A minibinder for a Pseudomonas DUF2513 protein

The target was a DUF2513 domain-containing protein from Pseudomonas, possibly represented by a single domain.

Target sequence: MTTSNIKRFDELTGQILGVLYESFPVPRVLLLKDLISDGISFDERVGFDVPNENGEFLFACIDWLTESGYLRFQSKIQATGYSECVLTAKGLEVLKATPDSLSTESSLGEQLIDASKTGAKSLIGDLAGQALSIGVKFATNHLGLPG

Starting binder, 70 residues: SREERARREARELIEEMREFEEELGPIDYKVLFGVPDLSEVARVLLEPNAEEEFLRIIRRQFRRFVERHQ

This is the structural model for those sequences.
């Protein structure tokens, strides 16, 4: 059974936000090879590696997170990664939250870092989903939209 | 220092790319790296938070490109 795009997105989002929370406020590189294991393929027509479907999905995730206001970066290098990545104010605020459902003293960001150390992909995805839900609530509250 | 060595290696790679263009013709930086020109590659490689692995990957991509075009 193939993993759904939303599940793939949540897991990648959690990994990305976790590493940027750990490095905040110092900008850092996000390497494609560190986030997915099979994101590039050699293309004989051009003679070097190019992103495959998995790599393009990762790029779509990072681009969406950037456009949605969670992180910023300076440059995107094809088949390699993103330079000078750092959380925005929204990204930081969401990750500093301590959701009541977790009943912990740790923020979402701290929990993402811990989950990443153990490789708990399902937990990473769940934490990312909670972070994004908080981000949606910020937008809804600021726009006066019904919750 | 390790940081000084990495920056020296980055500058050497940038010069290799420049020399390639002088001798063999322009590099299509958009196709190879998804960036507009060599200045963007240089900025990425020499920024304060540059990672050595970023340099290694970019160097490998360029070397493969050169190998194909000889």
């Amino acid at each position: 059974m193939t993993t759904s795009n939303i599940k793939r997105f949540d897991e990648l989002t959690g990994q990305i936000l976790g590493v940027l929370y750990e490095s905040f406020p110092v900008p850092r590189v996000l390497l494609l090879k560190d986030l997915i294991s099979d994101g590039i393929s050699f293309d004989e027509r051009v003679g070097f590696d190019v992103p495959n479907e998995n790599g393009e999905f990762l790029f779509a995730c990072i681009d969406w997170l950037t456009e949605s206001g969670y992180l910023r970066f300076q440059s995107k290098i094809q088949a390699t990664g993103y330079s000078e990545c750092v959380l925005t104010a929204k990204g930081l605020e969401v990750l500093k939250a301590t959701p009541d459902s977790l009943s912990t003293e740790s923020s979402l960001g701290e929990q993402l870092i811990d989950a990443s150390k153990t490789g708990a992909k399902s937990l990473i995805g769940d934490l990312a989903g909670q972070a994004l839900s908080i981000g949606v609530k910020f937008a809804t509250n600021h726009l006066g939209l019904p919750g | 220092s390790r940081e000084e060595r990495a920056r020296r290696e980055a500058r050497e790679l940038i010069e290799e790319m420049r020399e390639f263009e002088e001798e063999l013709g322009p590099i299509d930086y958009k196709v190879l790296f998804g960036v507009p020109d060599l200045s963007e590659v240089a900025r990425v490689l020499l920024e304060p938070n540059a990672e050595e692995e970023f340099l290694r990957i970019i160097r490998r991509q360029f070397r493969r490109f050169v190998e194909r075009h000889q």

The site lay mainly on strands and loops. There the target offered nonpolar surface at Leu31, Phe48 and Ile77, hydrogen-bonding groups at Gln74, Ser75 and Gln78, and charges at Lys33 and Asp49. All structures and outcomes described here are a model's predictions, plausible but untested by experiment.

1. The first step put phenylalanine in place of the binder's Arg43 and histidine in place of Arg64. Arg43 had touched target Gln74 and hydrogen-bonded to Ser75; Arg64 had met target Phe42 and Phe48 and formed a salt bridge with Asp49. The variant was far inferior to the starting design by the score and could not be placed reliably on the target. Losing either arginine's polar contacts may have been responsible.

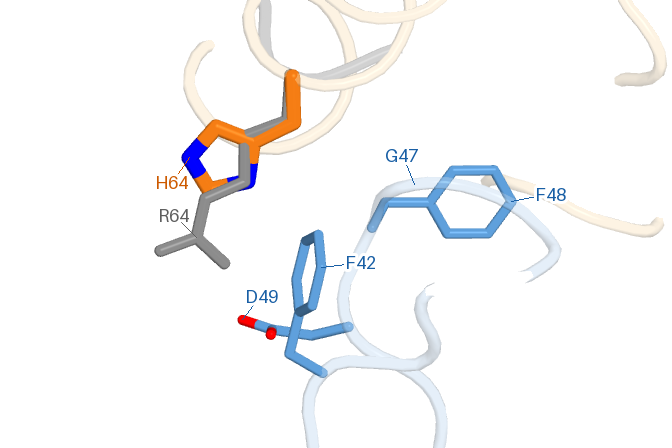
Histidine in place of Arg64, overlaid on the earlier pose near target Phe42, Phe48 and Asp49, with the old side chain gray, the new orange and target residues blue. These views use one predicted model apiece and draw its polar contacts as dashes; the description keeps to bonds found in a majority of the models.

2. Methionine was tried in place of Phe33, and aspartate in place of Asn49. Phe33 had rested against target Ile77 and shared a backbone hydrogen bond with Gln78, while Asn49 only grazed the target. This was a much poorer predicted binder than the starting design. No dependable complex emerged, perhaps because flexible methionine stood in badly for a rigid ring, although the aspartate could also have contributed.

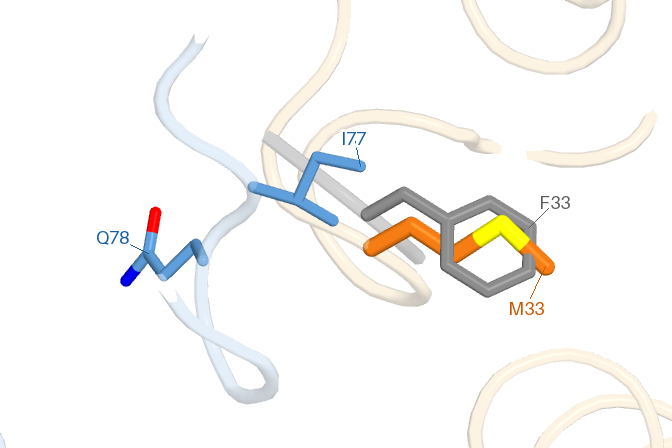
Methionine in place of Phe33, beside target Ile77 and Gln78.

3. Leucine went in place of Phe54, which had touched target Val29, Leu31, Thr80 and Gly81, and alanine in place of Val66, which had no lasting contact. The design was predicted to bind more tightly, and both substitutions were kept. Leu54 touched only target Leu31. Elsewhere, binder Glu51 gained a salt bridge with target Arg28 but approached the like-charged Asp34, and contacts with target Ile77 and Arg45 were lost by binder Ile58 and Arg68. The smaller leucine may have let its helix settle differently, though its effect was not isolated.

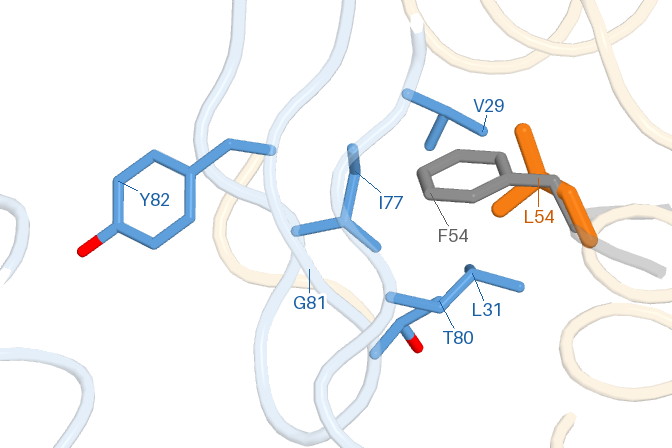
Leucine in place of Phe54, near target Val29, Leu31 and Thr80.

4. This step put proline in place of Leu32 and isoleucine in place of Phe65, both of which had lain against target Phe48. By the score, it was far inferior to the best design so far. Both new residues still reached Phe48, now joined by binder Val31 and Gln61, so the contacts did not explain the decline. Proline may have strained its helix.

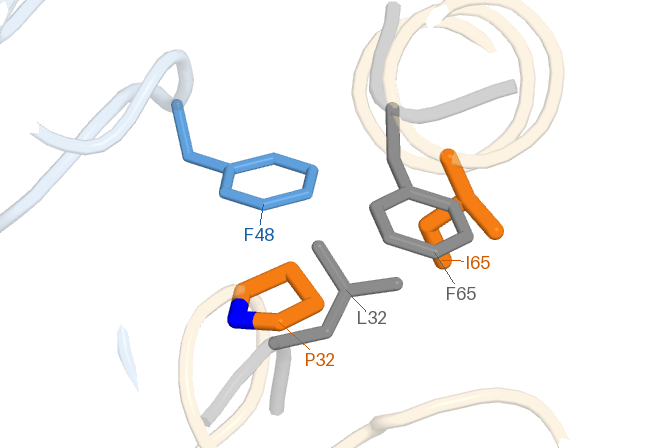
Proline in place of Leu32 and isoleucine in place of Phe65, around target Phe48.

5. Threonine was placed at Leu54, a neighbor of target Leu31, with glutamate in place of Gln61, which had touched target Asp49 and hydrogen-bonded to its backbone. Binding was predicted to be much weaker. The binder found no convincing position; plausibly glutamate repelled Asp49, or threonine offered Leu31 too little nonpolar surface.

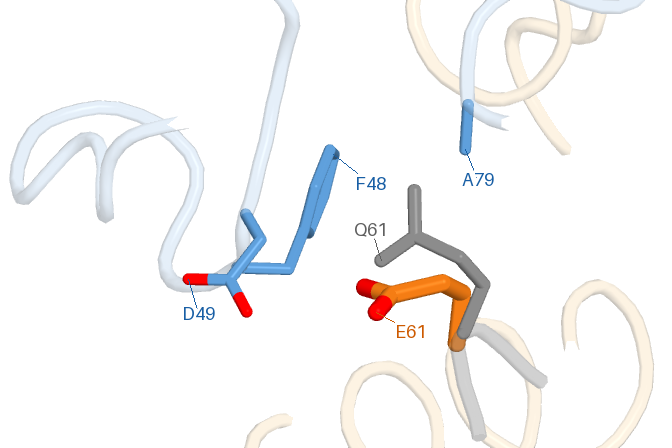
Glutamate in place of Gln61, near target Phe48, Asp49 and Ala79.

6. Serine in place of Phe33 came with methionine in place of Val35. Phe33 had engaged target Ile77 and Gln78, whereas Val35 only brushed target Lys76 and Ile77. A far poorer predicted binder resulted, with no well-defined complex. Small, polar serine probably could not cover Ile77, though methionine's part remained unknown.

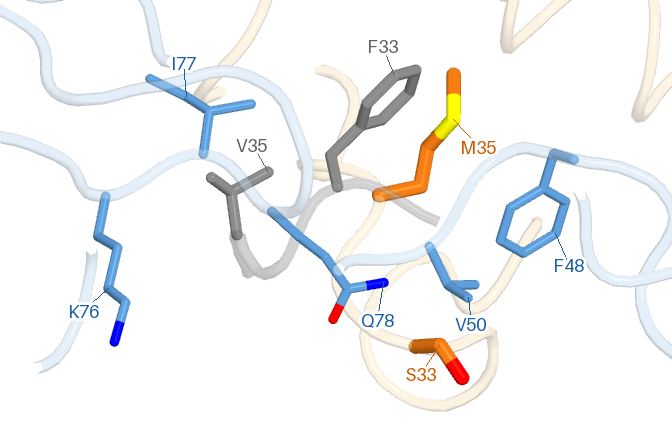
Serine in place of Phe33 and methionine in place of Val35, overlaid on the earlier pose near target Lys76, Ile77 and Gln78.

7. The binder received glutamine in place of Val44, which had touched target Ile77 and Ser83, and arginine in place of Gln61, the partner of target Asp49. It was predicted to bind far more weakly, and its placement was uncertain. A polar amide may have suited Ile77 poorly, or arginine, despite complementing Asp49 in charge, may have been too long to keep the backbone hydrogen bond.

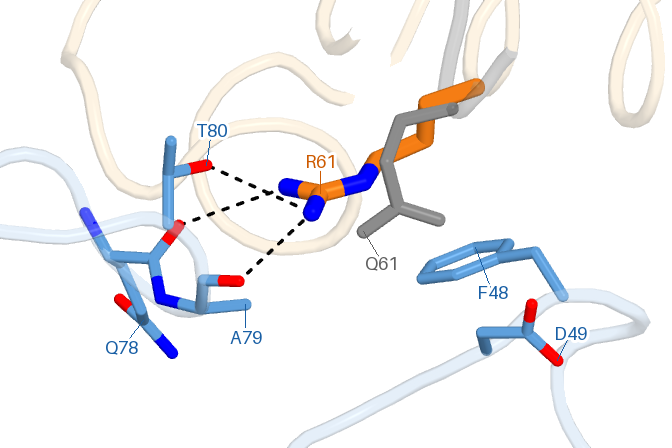
Arginine in place of Gln61, near target Phe48, Asp49 and Gln78.

8. Glycine went in place of Arg64 and lysine in place of Arg68. Arg64 had contacted target Phe42, Phe48 and Asp49; Arg68 had touched target Gly47 and held Glu44 by a salt bridge and a bond to its backbone. The variant was superior by the score and became the best design so far. Gly64 made only glancing contact, while Lys68 kept the backbone hydrogen bond and lay along target Val46 and Gly47. Binder Gln61 now reached target Phe48, and binder Glu47 hydrogen-bonded to target Ser83. Reduced bulk may have allowed a closer fit that outweighed the lost salt bridges.

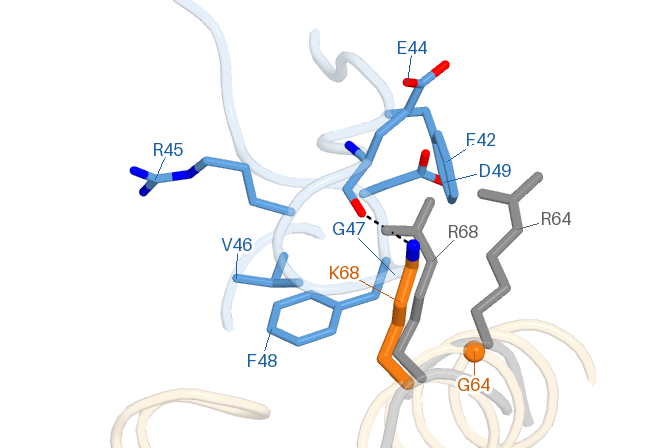
Glycine in place of Arg64 and lysine in place of Arg68, along target Glu44 to Asp49.

9. Threonine was introduced in place of Lys30, which had skimmed target Gln78, and phenylalanine in place of Leu54, which had touched target Leu31. The pair made a poorer predicted binder. Phe54 spread over target Val29, Leu31 and Thr80 to Ser83, but binder Glu47 and Glu51 lost their bonds to target Ser83 and Arg28. Together with step 3, this suggested that the ring's broader contact came at its neighbors' expense, although threonine could have mattered too.

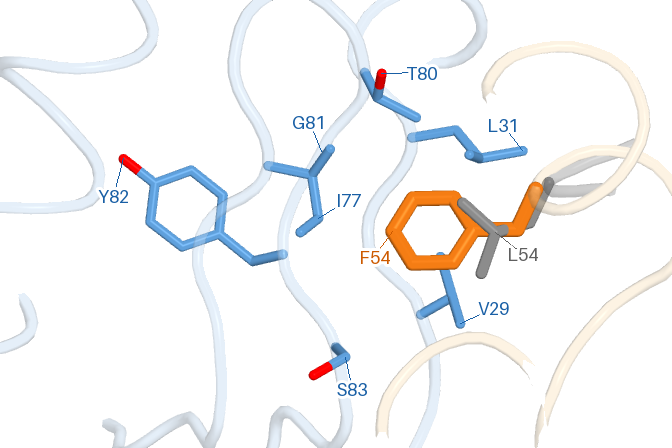
Phenylalanine in place of Leu54, near target Val29, Leu31 and Thr80 to Ser83.

10. Alanine in place of Phe33, the partner of target Ile77 and Gln78, was combined with leucine in place of Lys68, which had met target Glu44, Val46 and Gly47. The result was greatly inferior by the score. No reliable arrangement was found, possibly because alanine left Ile77 exposed and leucine's side chain could not donate a hydrogen bond.

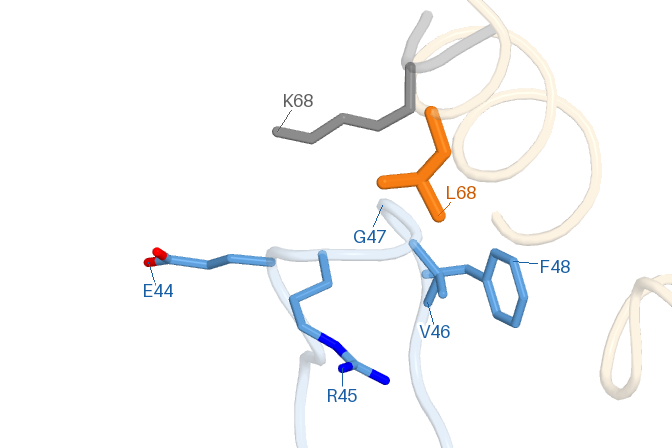
Leucine in place of Lys68, overlaid on the earlier pose near target Glu44, Val46 and Gly47.

11. This step set isoleucine in place of Glu53 and glutamine in place of Arg60. Glu53 had touched target Leu31 and formed a salt bridge with Lys33; Arg60 had formed one with target Asp49. Much weaker binding was predicted, without a trustworthy complex. Removing these complementary charges was the likely cause, but their shares could not be separated.

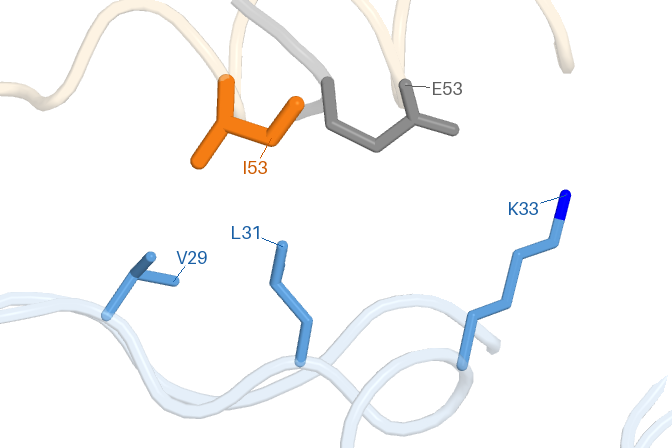
Isoleucine in place of Glu53, near target Val29, Leu31 and Lys33.

12. Lysine was tried in place of Val31, whose backbone had hydrogen-bonded to target Gln78, and alanine in place of Val44, which had adjoined target Ile77 and Ser83. The variant was a much poorer predicted binder, with no settled position. Alanine may have been too short to reach Ile77; lysine could in principle have kept a backbone bond.

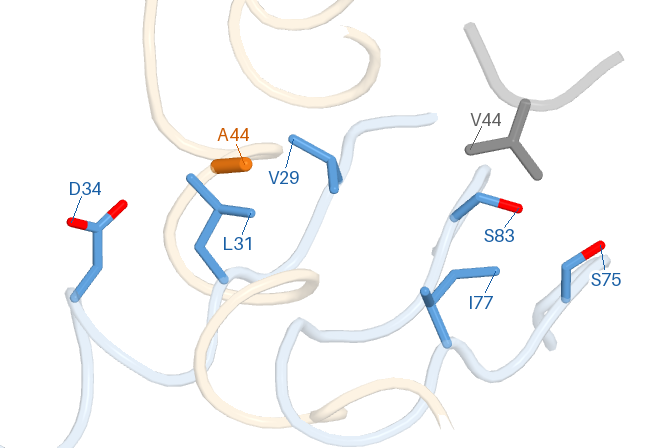
Alanine in place of Val44, overlaid on the earlier pose near target Ser75, Ile77 and Ser83.

13. Tyrosine went in place of Glu40, which had hydrogen-bonded to target Ser75, and arginine in place of His69, which had scarcely reached target Val46. By the score, the design was far inferior. Neither new residue held a steady contact, making the lost bond to Ser75 a plausible explanation.

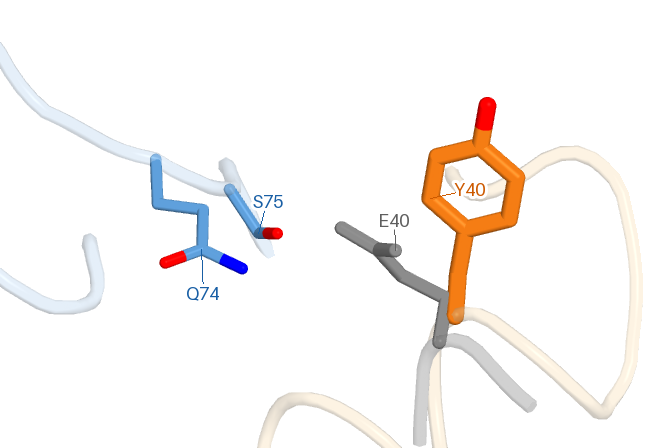
Tyrosine in place of Glu40, beside target Gln74 and Ser75.

14. Tryptophan in place of Phe33 and alanine in place of Val44 altered residues that had both leaned on target Ile77. The design was predicted to bind much more weakly and could not be positioned with confidence. Tryptophan may have been too bulky, but the alanine, shared with step 12, might alone have accounted for the result.

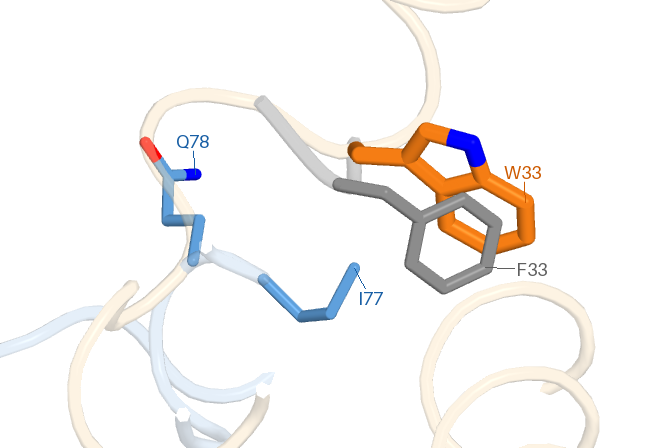
Tryptophan in place of Phe33, overlaid on the earlier pose beside target Ile77 and Gln78.

15. The binder took lysine in place of Glu47 and isoleucine in place of Phe65. Glu47 had hydrogen-bonded to target Ser83 while touching the like-charged Glu84; Phe65 had met target Phe48. This gave a far poorer predicted binder with no clear binding mode. Since lysine should have relieved the repulsion, suspicion fell on the lost hydrogen bond or on isoleucine, also present in step 4.

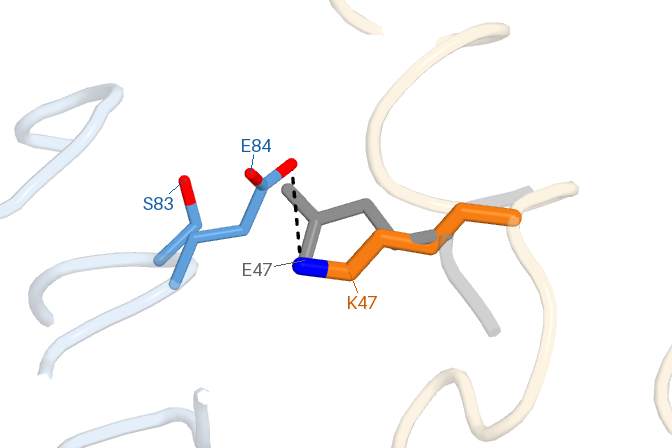
Lysine in place of Glu47, beside target Ser83 and Glu84.

16. Proline was put in place of Asn49, which by then touched target Pro27 and hydrogen-bonded to its backbone, and tyrosine in place of Phe65, the neighbor of target Phe48. The variant was predicted to bind more tightly, and both substitutions were carried forward. Tyr65 stayed against Phe48, while Pro49 had no persistent contact. Binder Pro48 now met target Glu84 and binder Glu47 no longer lay near that charge, though binder Val44 and Glu47 lost target Ser83. Proline may have reshaped its loop favorably while tyrosine preserved aromatic packing.

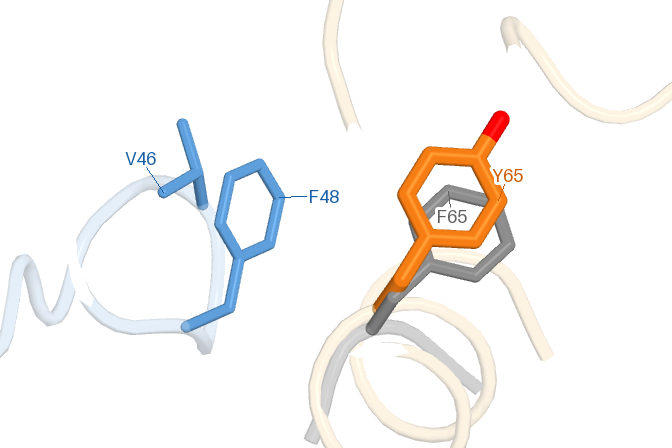
Tyrosine in place of Phe65, near target Val46 and Phe48.

17. Arginine went in place of Lys30, which had lightly touched target Gln78, and leucine in place of Val31, whose backbone had bonded to that residue. The variant was about level by the score and was not kept. Arg30 remained peripheral, and the binder's Leu31 retained the bond while reaching target Phe48, a contact that apparently added little.

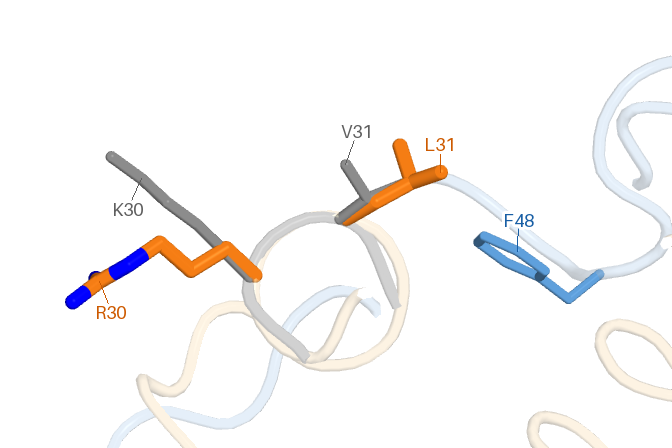
Arginine in place of Lys30 and leucine in place of Val31, near target Phe48.

The best design overall came from step 16 and was a far better predicted binder than the start, with a confidently modelled interface. It carried Pro49, Leu54, Gly64, Tyr65, Ala66 and Lys68.

Final binder: SREERARREARELIEEMREFEEELGPIDYKVLFGVPDLSEVARVLLEPPAEEELLRIIRRQFRGYAEKHQ

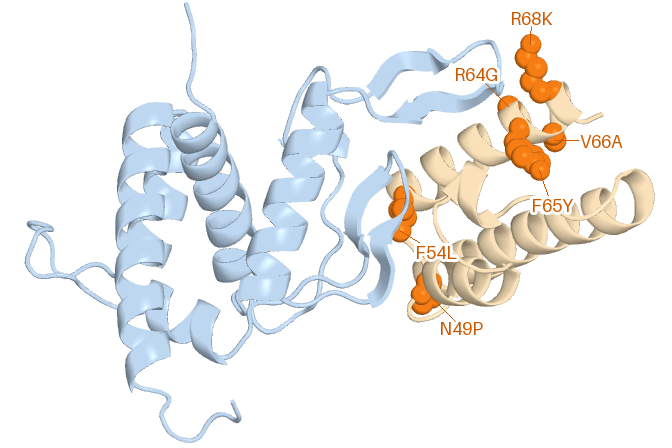
The final complex, with the target pale blue, the binder pale orange and side chains that differ from the start as orange spheres.

The predictions favored nonpolar cover for the target's hydrophobic residues: binder Phe33 and Val44 on target Ile77, binder Leu32 and an aromatic ring at position 65 on target Phe48, and binder Ile57 on target Leu31. Around these, they favored binder Glu53 and Arg60 opposite target Lys33 and Asp49. Hydrogen bonds ran from binder Glu40 and Arg43 to target Ser75 and Gln74, from binder Gln61 and Lys68 to the target backbone, and from the binder backbone at positions 31 and 33 to target Gln78.

Because substitutions came in pairs, preferences at single positions remained inferences. The predictions argued against replacing binder Phe33, shrinking Val44 or making it polar, charging position 61, neutralizing Glu53 and Arg60 together, or putting proline at helical position 32. More contact was not always better: the favored designs had leucine rather than phenylalanine at binder position 54, and glycine rather than arginine at 64.